Substitutions in a nanobody against a YlxM family DNA-binding protein

The target is a YlxM family DNA-binding protein from an unclassified Spiroplasma, possibly a single domain of it.

Target sequence: MKMWDLSKTNELNLLYDLYGKLLTPKQQKYFSLYLMENFSLQEIANELNVSRSAVHDAISKIINILNTYEEKMQLLAKDIRRKTLYAYYENETEANVEMLIAELRKID

Starting nanobody, numbered sequentially along the chain: EVQLVESGGGLVQAGGSLRLSCAASGSIGIILSRRWYRQAPGKQRELVASISLVGSTNYVDSVKGRFTISRDNAENTLYLQMNSLKPEDTAVYYCWDNIFSDDDDEYWGQGTQVTVSS

Structure prediction before any mutation:
């Protein structure tokens, strides 16, 4: 696991995993080149035969869309909360099931 | 280009509070993550608190429960509410932004002095 391999990239990958299918196919192409292929903006521009500024604008729009989805739906925040609870309770031999269930209900 | 300007530092008695602000201005793209760092005399700069694009926060253990990081995306302003201040919190506090671009666009402020007297 890369420590902070890129705090921006890690969070954007998580958002894309959750919401990427709501993007248009063209937006998915732009963002996969940026995140998964690690293309620079100029490399994406060359690949798609568009200007570098058009790539910047497209990716900026996608980031705003993904952030708006998370703002309204909170799927990433809820997933992080669940995983935190899993990590805390998975080593408990006498787990307080009532407390675990209560914390899970606050998420959902 | 982007400029980060910290404010809100000063001299405060132990147990007191300060609220630091960091205003971002210039040709601002999307600010992905934001952090407060501090550097005490003779020590290395250390991370104090961070906040992600979606508002996820992290703190160094020594400030948990006393400091609160927050961001106002509409005003491009980052805050650090510092309560129950201790002399060991004395440092120059710096804001840091990661702004979307090709790679590695990190911006630093010039810092604001916080001095906590006993």

Every structure and every change in binding here is a prediction rather than a measurement.

For the variant with I30V, V54T, N98L and D105E, we'd expect stronger binding than the starting nanobody's. In CDR2, T54 keeps valine's packing against target E11, L15 and E70, and its hydroxyl adds a hydrogen bond to E11. Nearby, nanobody L53 gains contact with target I63. In CDR1, V30 covers target S60 and I63 as isoleucine did. In CDR3, L98 gives up asparagine's contact with target K8, and position 105 has no steady partner before or after. The hydrogen bond is a plausible contributor, but no substitution is isolated. All four carry forward as the working design.

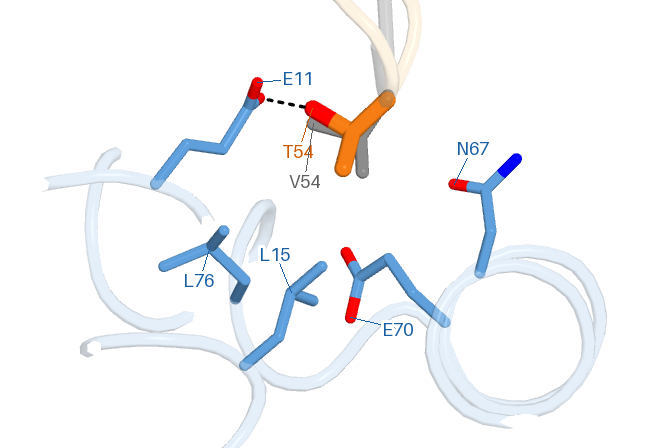
V54T beside target E11, L15 and E70, with the old side chain gray, the new one orange and target residues blue. Dashes in these pictures mark polar contacts in a single prediction; a bond that most other predictions lack is treated as absent in the text.

Next comes L53V, which is predicted to hurt binding. This CDR2 residue keeps its backbone hydrogen bond to target E11, but the shorter valine rests on E11 and L12 instead of reaching I63 and N67. That lost reach probably matters, and new contacts from nanobody W96 and E106 to target W4 do not make up the difference. Leucine stays.

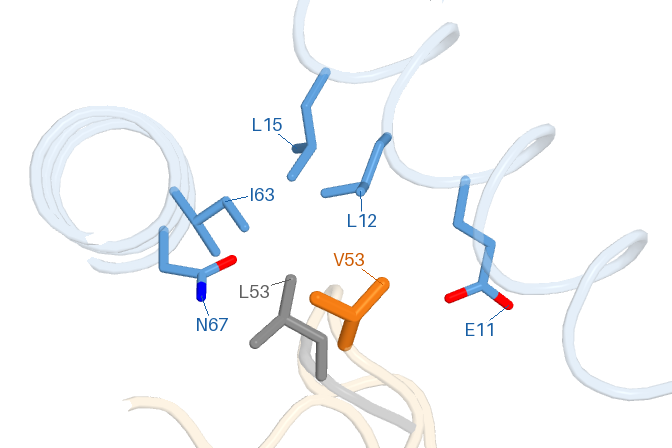
L53V with target E11, L12, I63 and N67.

V30T appears inconsequential for predicted binding. Valine packs against target S60 and I63, whereas threonine keeps the I63 contact and hydrogen bonds to S60 and N64. A hydroxyl must give up bonds to water to make these, which may explain the even trade. The working design keeps V30.

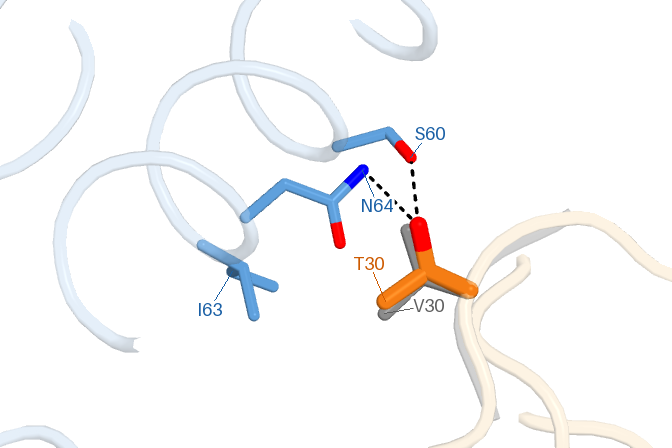
V30T with target S60, I63 and N64.

With L53V, T54Y, F100S and S101N, we'd expect much weaker binding than the working design's. The variant has no reliably modelled complex, so we can only reason from the old contacts. In CDR3, F100 lies against target Y34, L41, H56, I59, S60 and I63, a largely hydrophobic patch that serine could hardly cover, while S101 only grazes L41 and H56. Tyrosine may also crowd the site where T54 bonds to target E11, and L53V is already unfavorable alone.

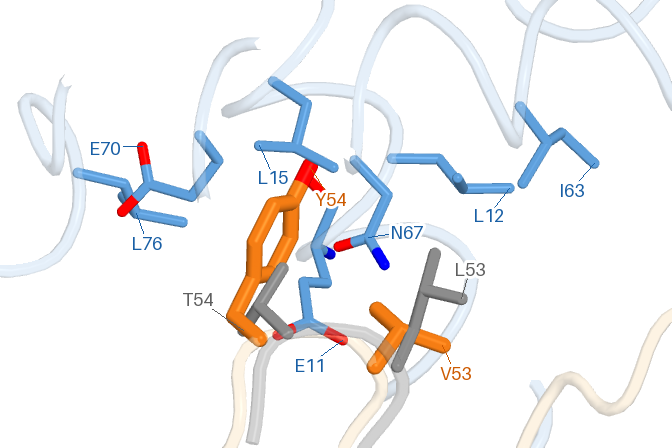
T54Y and L53V laid onto the earlier design's pose, near target E11, L15, I63 and E70.

The combination of R35K, F100A, S101T and E106S is computed to hurt binding badly, and its placement on the target is uncertain. Nanobody R35 only brushes target W4, S101 is marginal, and E106 has no steady partner. Suspicion therefore falls on F100A, which leaves just a methyl group in place of the ring, although this variant cannot separate the causes.

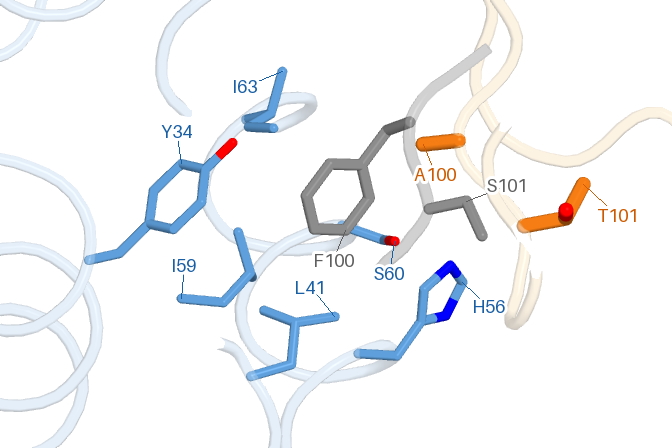
F100A and S101T laid onto the earlier design's pose, near target Y34, L41, H56 and I59.

Together, L32A, R35F, S101R and D104N appear highly detrimental to predicted binding. No dependable pose emerges, even with F100 intact. Nanobody L32 packs against target K8, and D104 forms a salt bridge with that same lysine. Alanine shortens the first side chain and asparagine neutralizes the second, so K8 may lose both kinds of support. The bulkier residues at 35 and 101 could also interfere.

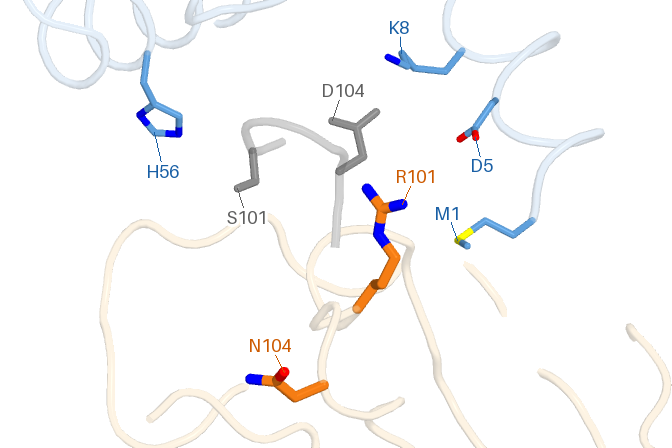
S101R and D104N laid onto the earlier design's pose, near target D5, K8 and H56.

For S52Y, F100L, D102E and E106F, we'd expect binding far below the working design's, and the model cannot place the variant with confidence. Nanobody S52 hydrogen bonds to target E11 from CDR2, a job that tyrosine's distant hydroxyl may not manage. D102 rests on target L41 and forms a salt bridge with R52; glutamate retains the charge but extends it farther. Leucine also removes the aromatic ring at 100, so several explanations remain open.

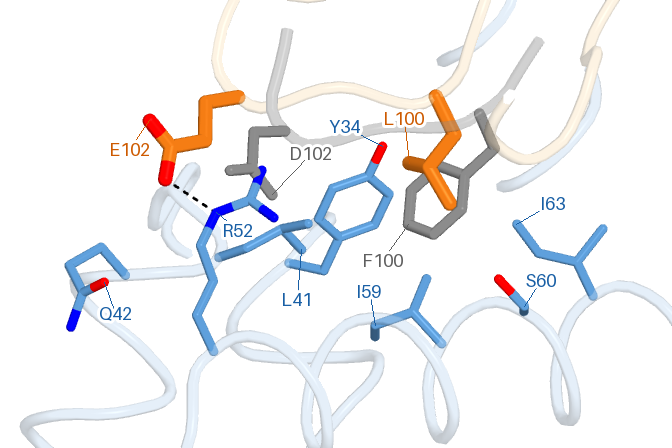
F100L and D102E with target Y34, L41, R52 and I59.

The set V30L, L53N, L98S and D102E is predicted to hurt binding severely and yields no trustworthy complex. Asparagine puts a polar amide where nanobody L53 meets target I63, probably a poor match for that hydrocarbon surface. Leucine changes the shape presented to target S60 and I63 from position 30, and D102E again lengthens the partner of target R52. Nanobody L98 has no steady contact to lose.

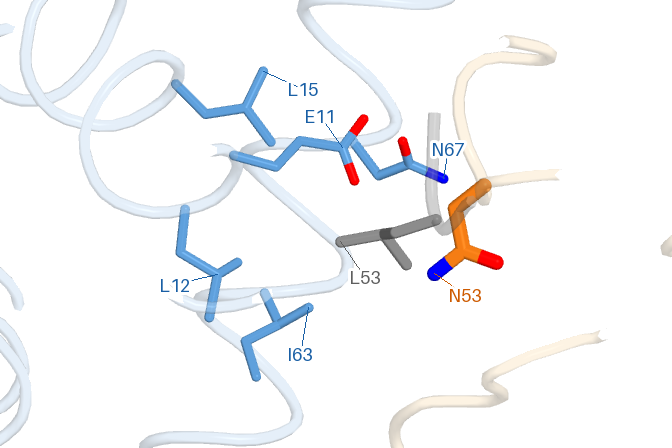
L53N laid onto the earlier design's pose, near target E11, I63 and N67.

L53Y on its own appears very detrimental to predicted binding. The resulting pose is too uncertain to read contacts from, but the loss belongs to one substitution. A rigid phenol ring may not fit where leucine lies against target I63 and N67, and could displace the backbone from E11. Taken with L53V, this suggests a site selective for size and shape.

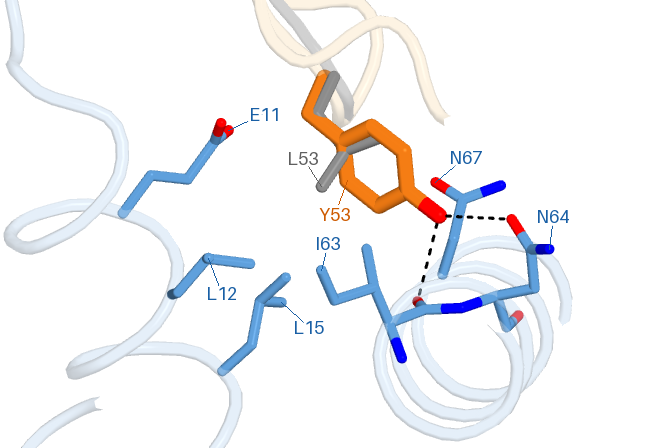
L53Y with target E11, I63, N64 and N67.

With S50R, L53D, T54A and S101E, we'd expect far weaker binding than the working design's. No convincing binding mode is found. Aspartate at 53 replaces hydrophobic packing with a negative charge near target E11, while alanine at 54 removes the hydroxyl that bonds to that glutamate. Either could disrupt CDR2. The other two substitutions add charges at marginal positions, with nanobody S50 just skimming target W4.

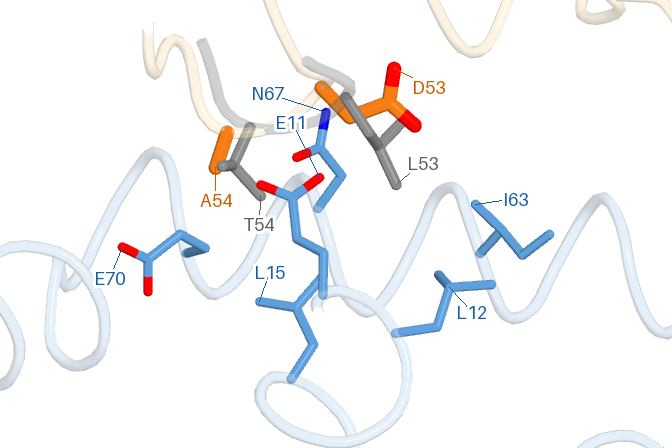
L53D and T54A laid onto the earlier design's pose, near target E11, L15, I63 and E70.

Combining V30T, S52T, L53Y and F100I is computed to hurt binding greatly, leaving the complex unresolved. V30T is neutral alone, whereas L53Y alone produces a loss of this kind. We therefore learn little about adding a methyl group beside the bond from nanobody S52 to target E11, or about offering isoleucine to the patch around target I59.

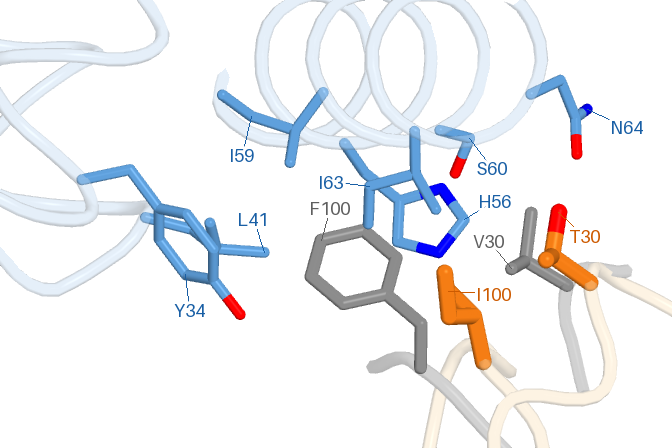
F100I and V30T laid onto the earlier design's pose, near target Y34, I59, S60 and I63.

The variant with S52D, F100W, S101T and D104Y appears strongly detrimental to predicted binding and lacks a credible pose. Aspartate at 52 would face the like charge of target E11, and tyrosine at 104 cannot keep the salt bridge to target K8. Tryptophan may be too large for the site of F100, but with those other changes present we cannot tell.

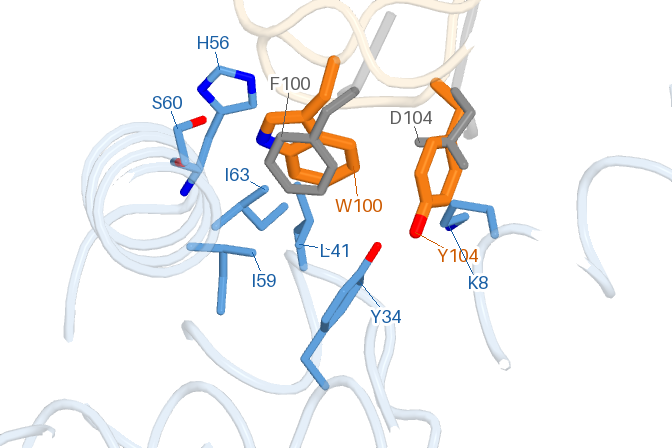
F100W and D104Y laid onto the earlier design's pose, near target K8, Y34, H56 and I59.

For R35Q, we'd expect stronger binding than the working design's. The arginine, at the end of CDR1, only brushes target W4, and glutamine makes no steady target contact. However, nanobody W96 now packs against W4. Removing a long, charged side chain may let the two tryptophans meet. That contact also arises with L53V, so it is no guarantee of a gain. Q35 joins the working design.

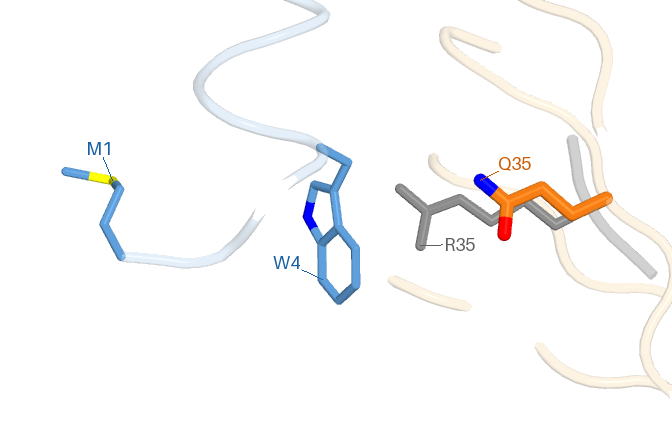
R35Q with target M1 and W4.

Next is F100T, which is predicted to hurt binding sharply. The model no longer settles on a pose. Threonine is small and partly polar, and probably cannot span the surface that phenylalanine covers from target Y34 and L41 to I63. Because it stands alone, this substitution supports the suspicion that serine and alanine at 100 contribute to the earlier losses.

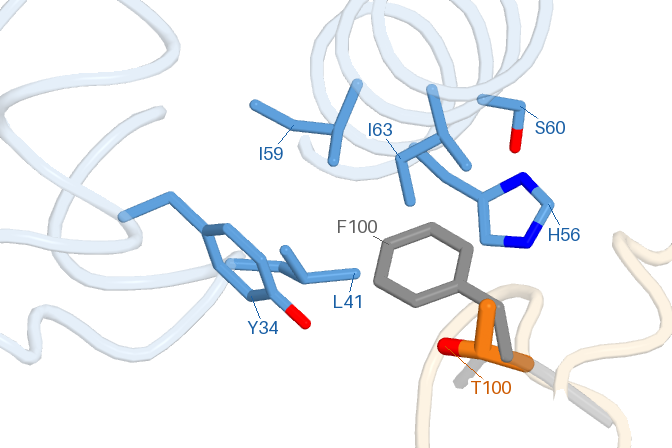
F100T laid onto the earlier design's pose, near target Y34, L41, H56, I59 and I63.

S56I appears beneficial to predicted binding. In CDR2, serine makes only glancing contact with target E11, whereas isoleucine reaches target I80. Nanobody T54 also gains a backbone hydrogen bond to E11. The likely advantage is extra hydrophobic packing at the edge of the interface, obtained without giving up an important interaction. I56 is carried forward.

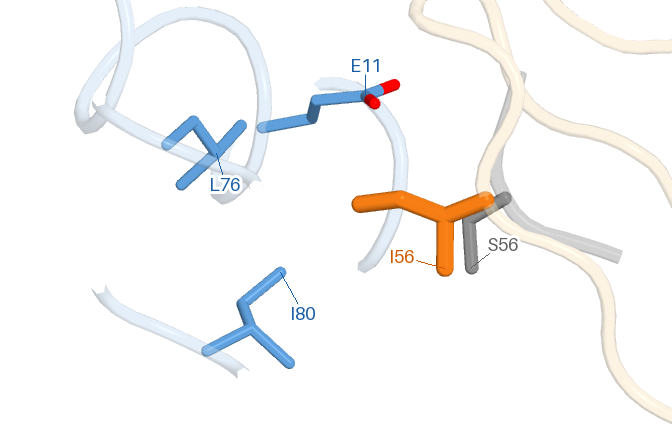
S56I with target E11, L76 and I80.

With T54N, L98F, F100G and D104V, we'd expect much weaker binding than the working design's, and the variant's position on the target is undetermined. Glycine removes the side chain at 100 entirely, and valine cannot pair with the charge of target K8. Nanobody L98 and D104 both pack against target W4 in the current working design, so that surface changes too, as does the hydrogen-bonding group offered to target E11 from position 54. The blame cannot be divided.

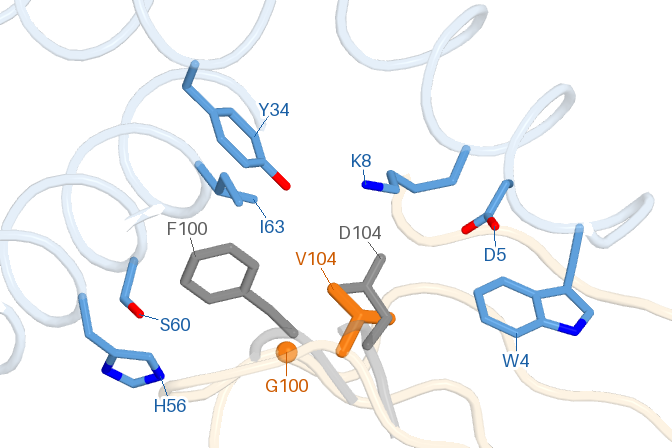
F100G and D104V laid onto the earlier design's pose, near target W4, K8, Y34 and H56.

F100L, now tested alone, is predicted to hurt binding, though less drastically than F100T. Leucine still touches target Y34, H56, I59 and S60 but loses L41 and I63. Elsewhere, nanobody V30 loses target I63, and L53 loses its packing and backbone hydrogen bond with target N67. New hydrogen bonds, between the backbones of nanobody D102 and target L41 and from nanobody D104 to target Y34, do not compensate. Leucine seems hydrophobic enough to hold a pose but too small to fill the site, and F100 stays.

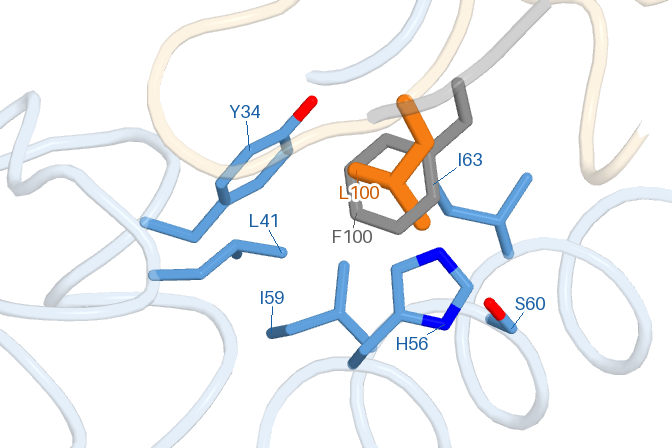
F100L with target Y34, L41, H56, I59, S60 and I63.

The best design overall carries I30V, R35Q, V54T, S56I, N98L and D105E. It has a confidently modelled interface and is predicted to bind far better than the starting nanobody.

Final sequence: EVQLVESGGGLVQAGGSLRLSCAASGSIGVILSRQWYRQAPGKQRELVASISLTGITNYVDSVKGRFTISRDNAENTLYLQMNSLKPEDTAVYYCWDLIFSDDDEEYWGQGTQVTVSS

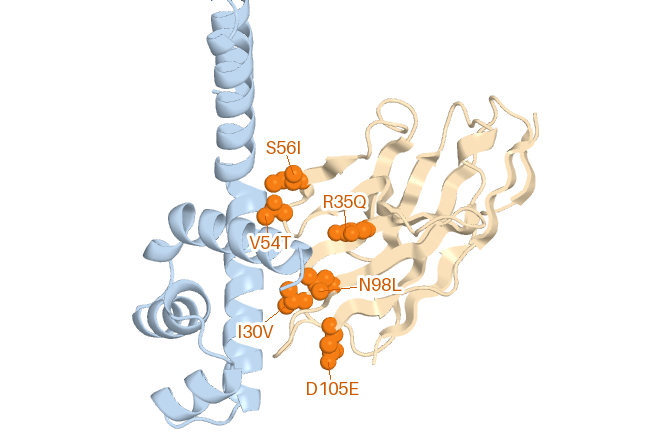
The whole final complex, with the target pale blue, the nanobody pale orange and side chains that differ from the start as orange spheres.

On this largely helical site, the predictions favor phenylalanine at nanobody position 100, spanning the patch around target Y34, L41, H56, I59 and I63, and leucine at 53, against target I63 and N67. These preferences rest on single substitutions, as do those for isoleucine at 56, reaching target I80, and glutamine over arginine at 35, near target W4. Position 30 accepts valine or threonine about equally.

The favored model also surrounds target E11 with the small hydroxyl side chains of S52 and T54 and with the CDR2 backbone. Nanobody L32 packs against target K8, W96 and L98 cover target W4, and acidic D102, D104 and E106 pair with target R52, K8 and K2, respectively. These are sensible to preserve, although none is tested alone.

The predictions argue most clearly against shrinking F100 or making it polar, and against shortening L53 or replacing it with tyrosine. More tentatively, they disfavor negative charge beside target E11 and loss of the acidic partner for target K8.